Substitutions in a nanobody designed against a cupin domain protein

The target was the (S)-ureidoglycine aminohydrolase cupin domain-containing protein from Pseudomonadota.

Target sequence: MTATMNPPLPSHAATERPRMKRMDSPTVTGFADPGPAATHRRLADLPDRVIEGDPRHETRIVHQSPVGRFLAGTWRSTPGRWRAFTGRDEVCVLTAGHVRLIAADGTARKFRAGDAFVIPDGFEGEWEVIEAATKHFVIRDTAPGEAP

Starting nanobody sequence: QVQLQESGGGLVQAGGSLRLSCAASGRLESIFLMGWFRQAPGKEREFVATISWSTDRTYYTDSVKGRFTISRDNAKNTVYLQMNSLKPDDTAVYYCAARELPPDGGVPLIRKFYWGQGTQVTVSS

Binding was never measured, and every structure and outcome described here is a computed prediction.

Trial 1 introduced L33Q, S52D, S54A and R111S into the starting design, which served as the first reference. The binder's Leu33 lay against target Val67, Ser52 grazed Gln64, Ser54 rested on Pro36, and Arg111 formed a salt bridge with Asp141 while touching Ala143. Predicted affinity fell steeply, and the nanobody could not be placed reliably. Losing a hydrophobic contact and a charge pair together may have been responsible.

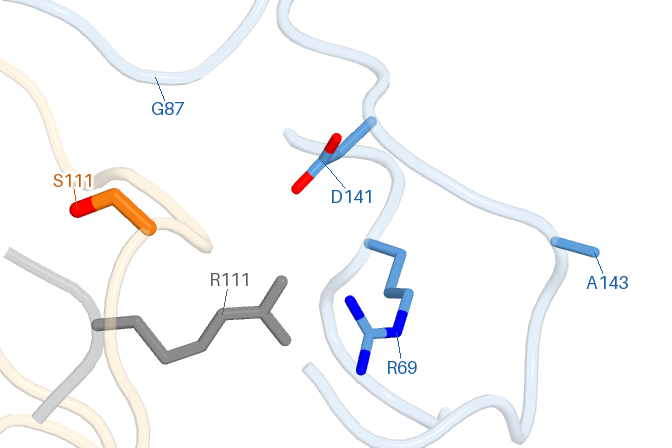
R111S is shown with target Arg69, Gly87, Asp141 and Ala143, with the old side chain in gray, the new one in orange and the target residues in blue. Each close-up shows one of several predicted models, with close polar atoms joined by dashes; the discussion ignores those that don't recur across predictions.

Trial 2 combined F32S, P103R, P108L and L109A. In CDR1, Phe32 sat among target Ile61, Gln64, Gly68 and Leu71. In CDR3, Pro103 touched target Arg41 and Leu46, Pro108 touched Phe85, and Leu109 had no lasting partner. Predicted affinity was far lower, with no dependable model of the complex. Serine would leave much of the Phe32 site empty, and the new arginine might be repelled by target Arg41.

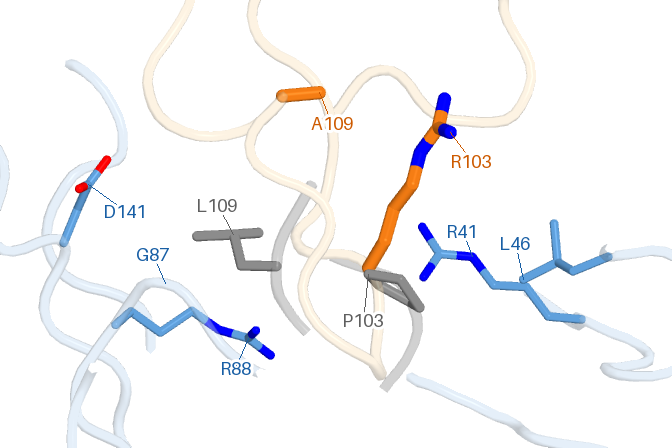
P103R and L109A are shown with target Arg41, Leu46, Gly87 and Arg88.

In trial 3, S54V, P103Y and D104E replaced residues that had contacted target Pro36, Arg41 with Leu46, and Trp75, respectively. Predicted affinity rose, and this design became the reference. Val54 stayed on target Pro36, while Tyr103 added contact with target Leu43 and a backbone hydrogen bond to Arg88. Glu104 lay against target Trp75 and Trp127, hydrogen bonded to the latter, and formed salt bridges with Arg88 and Lys135. Its extra methylene probably brought the carboxylate within reach of these basic residues, offsetting the nearby negative charge of target Glu90, although no substitution was tested alone.

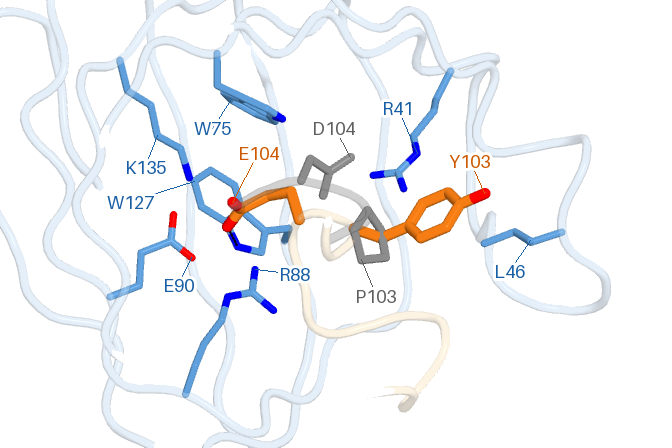
D104E and P103Y are shown with target Arg41, Leu46, Trp75, Arg88, Glu90, Trp127 and Lys135.

Trial 4 tested T50K, Y59F and R111K. In CDR2, Thr50 hydrogen bonded to the target backbone at Pro66, and Tyr59 did so at Gln64 while lying against both residues. Binder Arg111 now only brushed the target around Asp141. Predicted affinity fell sharply, leaving the binding mode uncertain. Removing the CDR2 hydroxyls plausibly loosened the hold on this target loop.

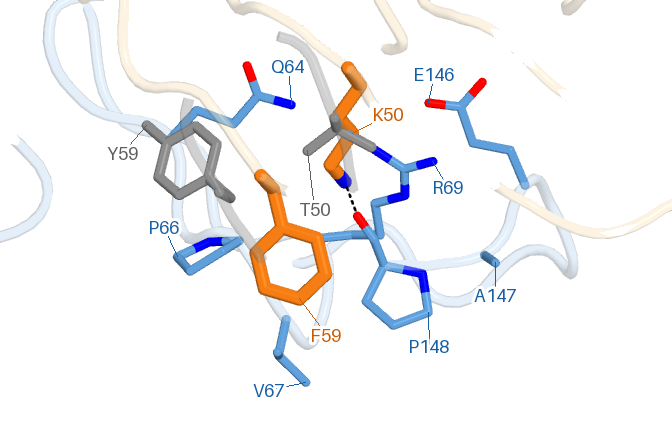
T50K and Y59F are shown with target Gln64, Pro66, Val67 and Arg69.

Y59G, L101F and F113L followed in trial 5. Tyr59 held target Gln64 and Pro66, and Phe113 skimmed Val67 and Glu146. Leu101 fitted among target Thr39, Arg41, Thr59 and Ile61, with its backbone hydrogen bonded to Arg41. The variant had much lower predicted affinity and no trustworthy pose. Glycine would forfeit the tyrosine's packing, and a rigid ring might fit the leucine's site poorly.

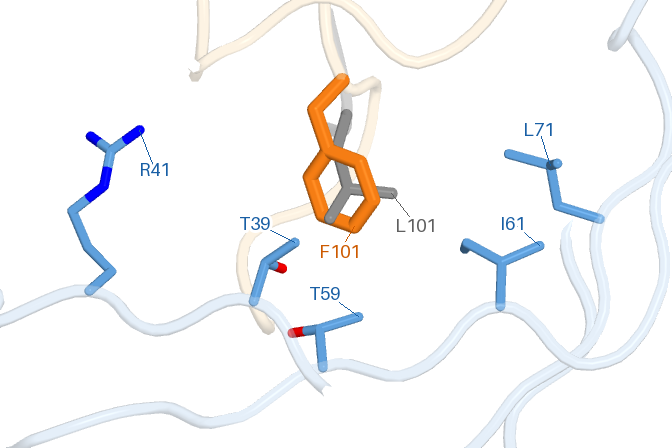
L101F is shown with target Thr39, Arg41, Thr59, Ile61 and Leu71.

Trial 6 made F32E, Y103F and R111S. Phe32 covered the target patch around Leu71, Tyr103 engaged target Arg41, Leu43, Leu46 and Arg88, and Arg111 was peripheral. Predicted affinity fell by a wide margin. In a shifted pose, Glu32 scarcely reached the target, Phe103 kept only Arg41 and Leu46, and binder Glu104 and Gly105 lost their hydrogen bonds to target Trp127 and Phe85. Gains such as a bond from Ser111 to target Asp141 did not compensate. A carboxylate was probably ill suited to the largely nonpolar site of Phe32.

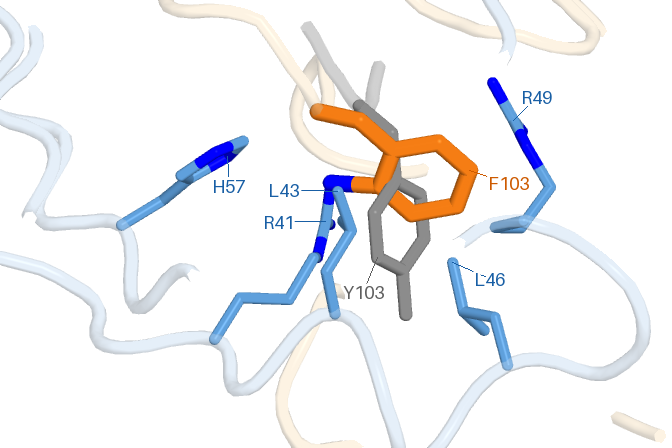
Y103F is shown with target Arg41, Leu43, Leu46, Arg49 and His57.

Trial 7 comprised F32Y, L101Q, E104K and F113Y. Phe32 and Leu101 both lay on target Ile61 and its neighbours, Glu104 paired with target Arg88 and Lys135, and Phe113 made only glancing contact. Predicted affinity was far lower, and no reliable complex emerged. Charge reversal at binder position 104 would be expected to turn attraction into repulsion, and the polar Gln101 may have added to the loss.

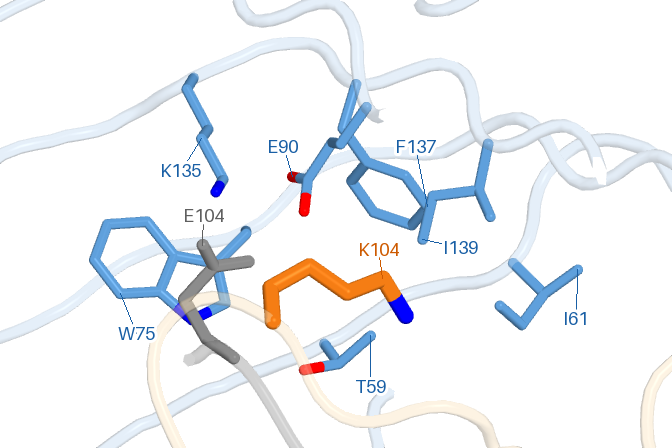
E104K is shown with target Trp75, Glu90, Lys135 and Phe137.

Trial 8 paired P102E with G105L. Pro102 touched target Leu71 and made a backbone hydrogen bond to Arg41, while Gly105 bonded backbone to backbone with target Phe85. Predicted affinity fell. The nanobody shifted, and Leu105 found new contacts with target Trp82, Ala84 and Phe85, but Glu102 had no stable partner. Binder Leu101 also lost its bond to Arg41, and Tyr103 left Leu46. Loosening this stretch of CDR3 apparently outweighed the gains, which included a salt bridge from Glu104 to target Arg49.

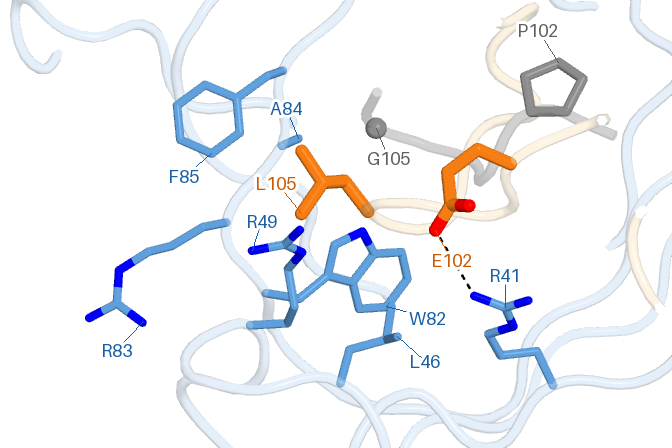
G105L and P102E are shown with target Arg41, Arg49, Trp82, Ala84 and Phe85.

In trial 9 the substitutions were P102L, Y103Q, G105M and K112N. Pro102 and Tyr103 both engaged target Arg41, Gly105 bonded to Phe85, and Lys112 had no persistent contact. Predicted affinity was essentially unchanged, so the reference was retained. The pose moved and Leu102 disengaged, but Gln103 hydrogen bonded to target Thr39 and Thr59, and Met105 preserved the backbone bond to Phe85. New contacts seem to have balanced those lost, and glycine was evidently not indispensable at position 105.

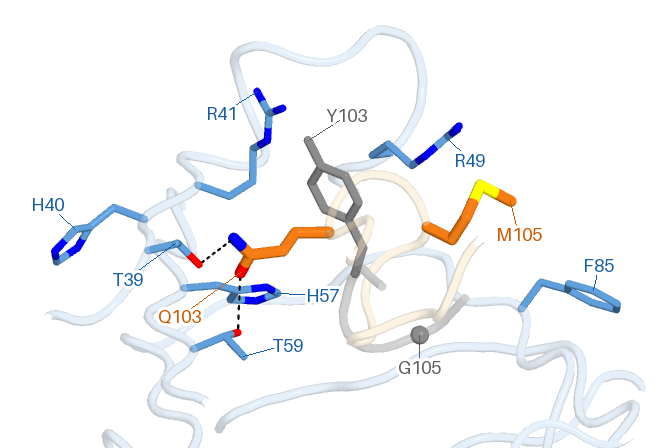
Y103Q and G105M are shown with target Thr39, Arg41, Thr59 and Phe85.

Trial 10 applied F32D, L33A, L101G and P102L. Phe32 and Pro102 shared target Leu71, Leu33 touched Val67, and Leu101 occupied the site beside Thr59 and Ile61. Predicted affinity fell greatly, and the model settled on no convincing pose. Stripping nonpolar bulk from CDR1 and CDR3 at once was the likely cause.

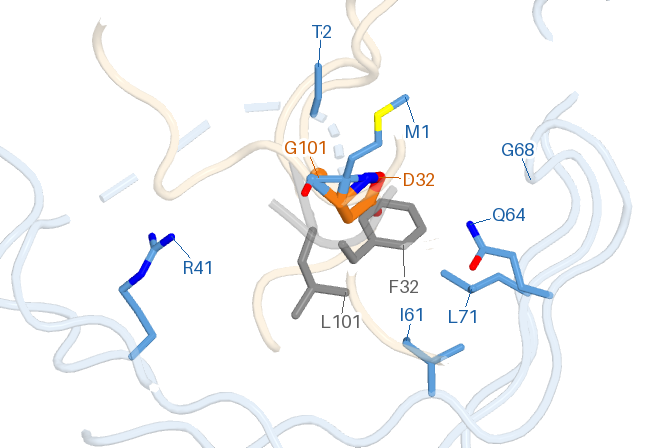
F32D and L101G are shown with target Arg41, Ile61, Gln64, Gly68 and Leu71.

Trial 11 introduced T55I, R57K, V107G and L109S. Thr55 grazed target Pro36 and Val107 lay on target Phe85, whereas Arg57 and Leu109 lacked regular partners. Predicted affinity was higher, and all four substitutions passed into the reference. Ile55 rested on target Ile61 and Gln64, Gly107 bonded to the backbone of Phe85, and Ser109 bonded to that of Gly87. Lys57 remained free. Added nonpolar surface in CDR2 and a closer approach by smaller CDR3 residues may have outweighed the losses, among them the contact of Phe32 with target Ile61 and the bond from Gly106 to Phe85.

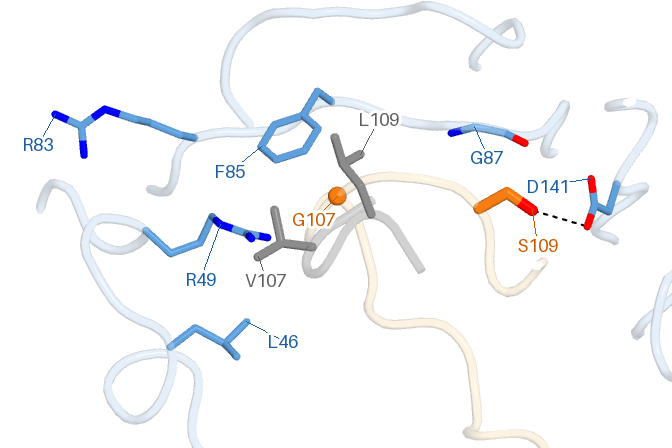
V107G and L109S are shown with target Arg49, Arg83, Phe85 and Gly87.

Trial 12 combined F32L, S52D, L101F and G107Y. Phe32 now touched target Gln64, Gly68 and Leu71, Ser52 bonded to Gln64, Leu101 lay on Thr39, Thr59 and Ile61, and Gly107 bonded to Phe85. Predicted affinity was much lower. Leu32 and Asp52 both hydrogen bonded to target Gln64, but Phe101 no longer touched Thr39, and Tyr107 lost the backbone bond. The larger CDR3 side chains may have fitted poorly, though the contacts explained the size of the fall only in part.

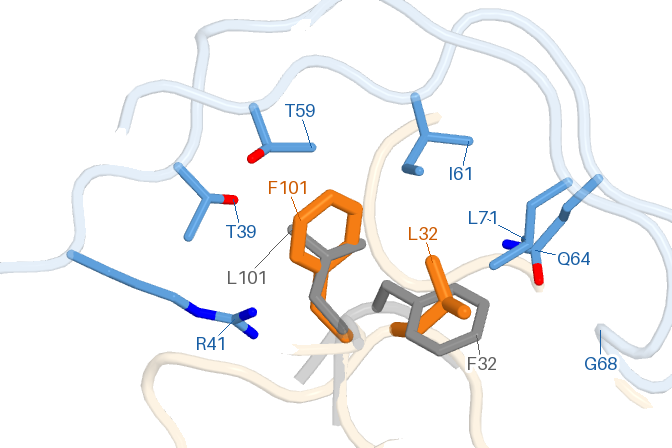
L101F and F32L are shown with target Thr39, Arg41, Thr59, Ile61, Gln64 and Leu71.

Trial 13 was confined to CDR1, with S30N and F32L. Ser30 hydrogen bonded to target Arg41, and Phe32 rested on target Gln64, Gly68 and Leu71. Predicted affinity rose, and the pair was carried forward. Asn30 only brushed target Thr39 and Arg41, while Leu32 kept Gln64 and Leu71, so the contacts did not explain the gain. The result did suggest that F32L was not in itself the cause of the fall in trial 12.

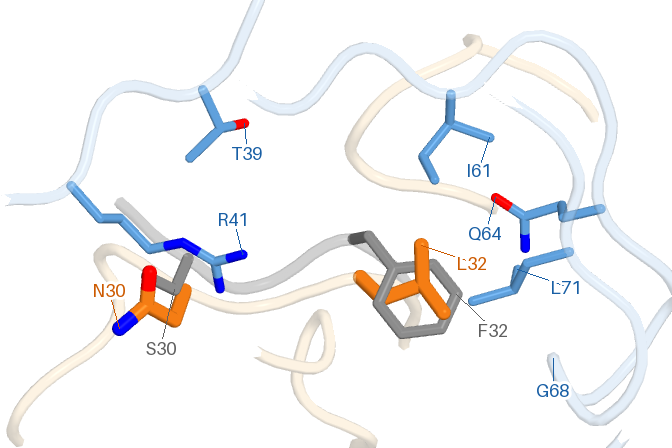
F32L and S30N are shown with target Thr39, Arg41, Gln64, Gly68 and Leu71.

Trial 14 tested K57G, Y59L, Y103F and G107R. Lys57 was unengaged, Tyr59 held target Gln64 and Pro66, Tyr103 spanned Arg41, Leu43 and Leu46, and Gly107 now only skimmed Arg49 and Phe85. Predicted affinity fell steeply. Leu59 retained only target Pro66, Phe103 lacked the Leu43 contact and the backbone bond to Arg88, and neither Gly57 nor Arg107 found a partner. Phe103 had shown the same losses in trial 6, suggesting that the tyrosine hydroxyl helped to seat the loop.

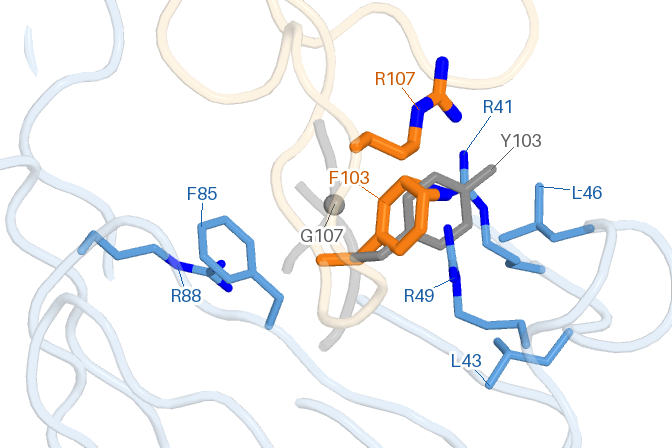
Y103F and G107R are shown with target Arg41, Leu43, Leu46, Arg49, Phe85 and Arg88.

L32Y, G105S, G106S and F113L made up trial 15. Leu32 touched target Gln64 and Leu71, the backbones of Gly105 and Gly106 bonded to target Phe85 and Arg49, respectively, and Phe113 was marginal. Predicted affinity was far lower. Tyr32 kept the same partners and Leu113 had none, while both serines lost the backbone bonds. Ser105 instead engaged target Trp127, from which binder Glu104 withdrew. The serines probably altered a turn that had positioned the glutamate.

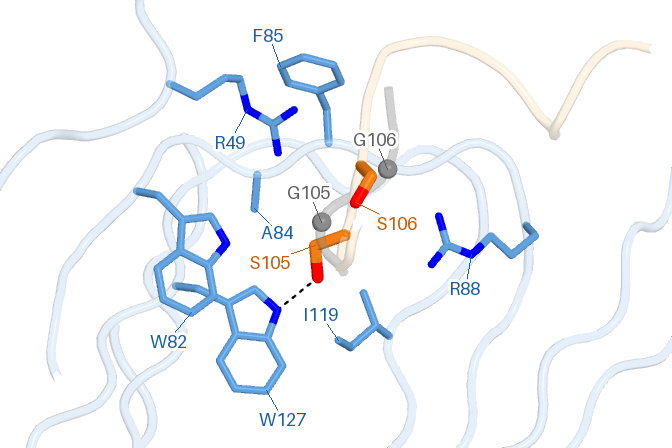
G105S and G106S are shown with target Arg49, Trp82, Phe85, Arg88 and Trp127.

Trial 16 paired L32T with L101R. Leu32 lay on target Gln64 and Leu71, and Leu101 on target Thr39, Arg41, Thr59 and Ile61. A large fall in predicted affinity followed. Thr32 hydrogen bonded to Gln64 but left Leu71, and Arg101 touched only target Arg41, bringing like charges together. Repulsion and lost nonpolar packing probably both contributed.

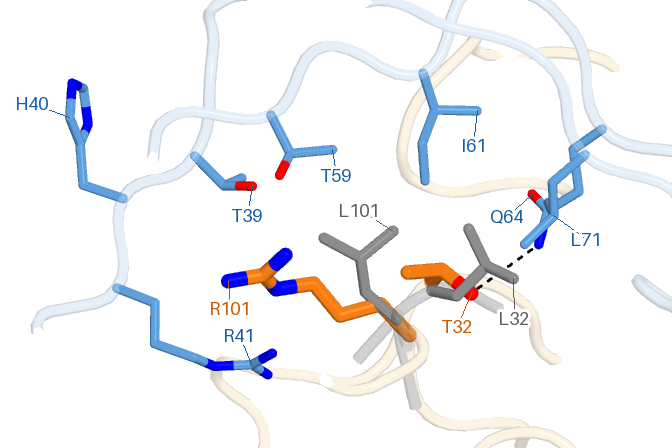
L101R and L32T are shown with target Thr39, Arg41, Thr59, Ile61, Gln64 and Leu71.

In trial 17, L32I and G105R replaced the leucine on target Gln64 and Leu71 and the glycine bonded to target Phe85. Predicted affinity was much lower. Ile32 kept only Leu71, Arg105 merely grazed target Arg49, and binder Leu101 lost its hold on Arg41. Since methionine had been tolerated at position 105 in another background, positive charge near the target's arginines may have mattered more than size, although an effect of the β-branched Ile32 could not be excluded.

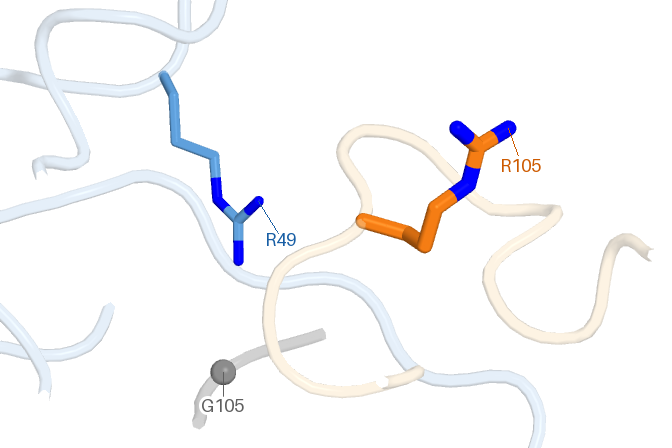
G105R is shown with target Arg49, with the old binder laid onto the new pose.

Trial 18 introduced Y59F, G105A, P108V and F113Y. Tyr59 and Gly105 bonded to the target backbone at Gln64 and Phe85, while Pro108 and Phe113 made little or no contact. Predicted affinity fell sharply. Phe59 lay along target Gln64 to Pro66 without the hydrogen bond, Ala105 and Val108 hardly reached the target, and binder Glu104 lost its bonds to Trp82 and Trp127. Tyr113 gained a bond to the backbone of target Val67, but disturbance of the CDR3 turn and loss of the Tyr59 hydroxyl probably counted for more.

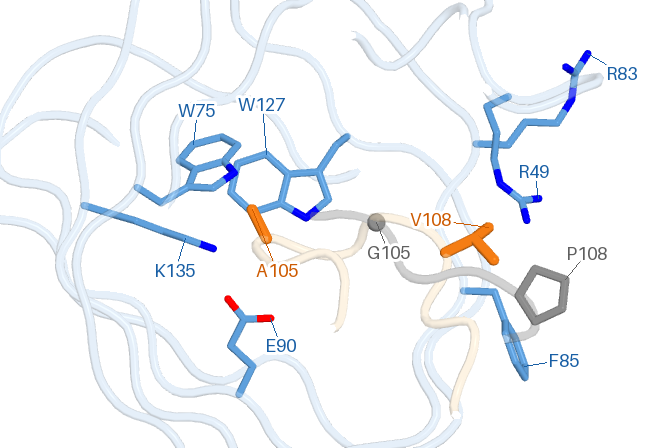
G105A and P108V are shown with target Arg49, Trp75, Arg83, Phe85 and Trp127, with the old binder laid onto the new pose.

The best design overall was that of trial 13, carrying S30N, F32L, S54V, T55I, R57K, P103Y, D104E, V107G and L109S. Its predicted affinity was far higher than that of the starting design, and its interface was modelled with confidence.

Final sequence: QVQLQESGGGLVQAGGSLRLSCAASGRLENILLMGWFRQAPGKEREFVATISWVIDKTYYTDSVKGRFTISRDNAKNTVYLQMNSLKPDDTAVYYCAARELPYEGGGPSIRKFYWGQGTQVTVSS

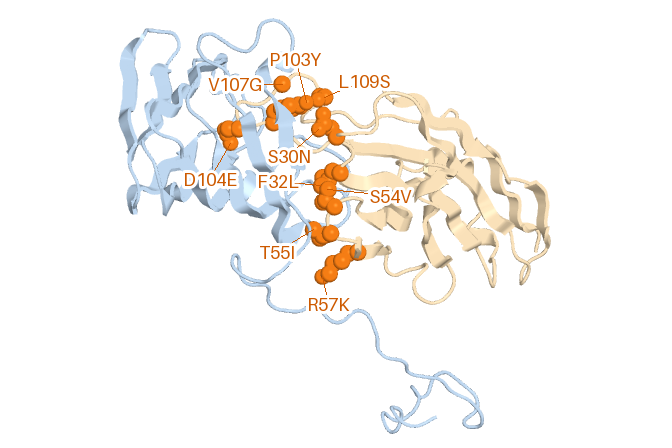
The final complex is shown with the target in pale blue, the binder in pale orange and the side chains that differ from the start as orange spheres.

Because substitutions always came in groups, the preferences of single positions remained inferences. In CDR3, the predictions favored leucine at 101 against target Thr39, Arg41, Thr59 and Ile61, proline at 102 on Leu71, and tyrosine at 103 along Arg41, Leu43 and Leu46. Position 104 was best served by glutamate, which reached target Arg88 and Lys135 among the tryptophans. Glycines at 105 to 107 suited a turn that offered its backbone to target Phe85 and Arg49. Outside CDR3, the favored side chains were aliphatic at 32, 54 and 55, covering target Leu71 and Ile61, and hydroxyl-bearing at 50, 52 and 59, bonding to target Gln64 and Pro66. Binder Leu33 and framework Phe37 and Phe47 supplied nonpolar contact with target Val67.

The predictions disfavored designs that replaced Leu101 or Tyr59, put polar or charged residues at 32, or exchanged Tyr103 for phenylalanine. They also argued against adding positive charge between binder positions 101 and 107, which faced a basic part of the target, and against any change at 105 that gave up the backbone bond to target Phe85.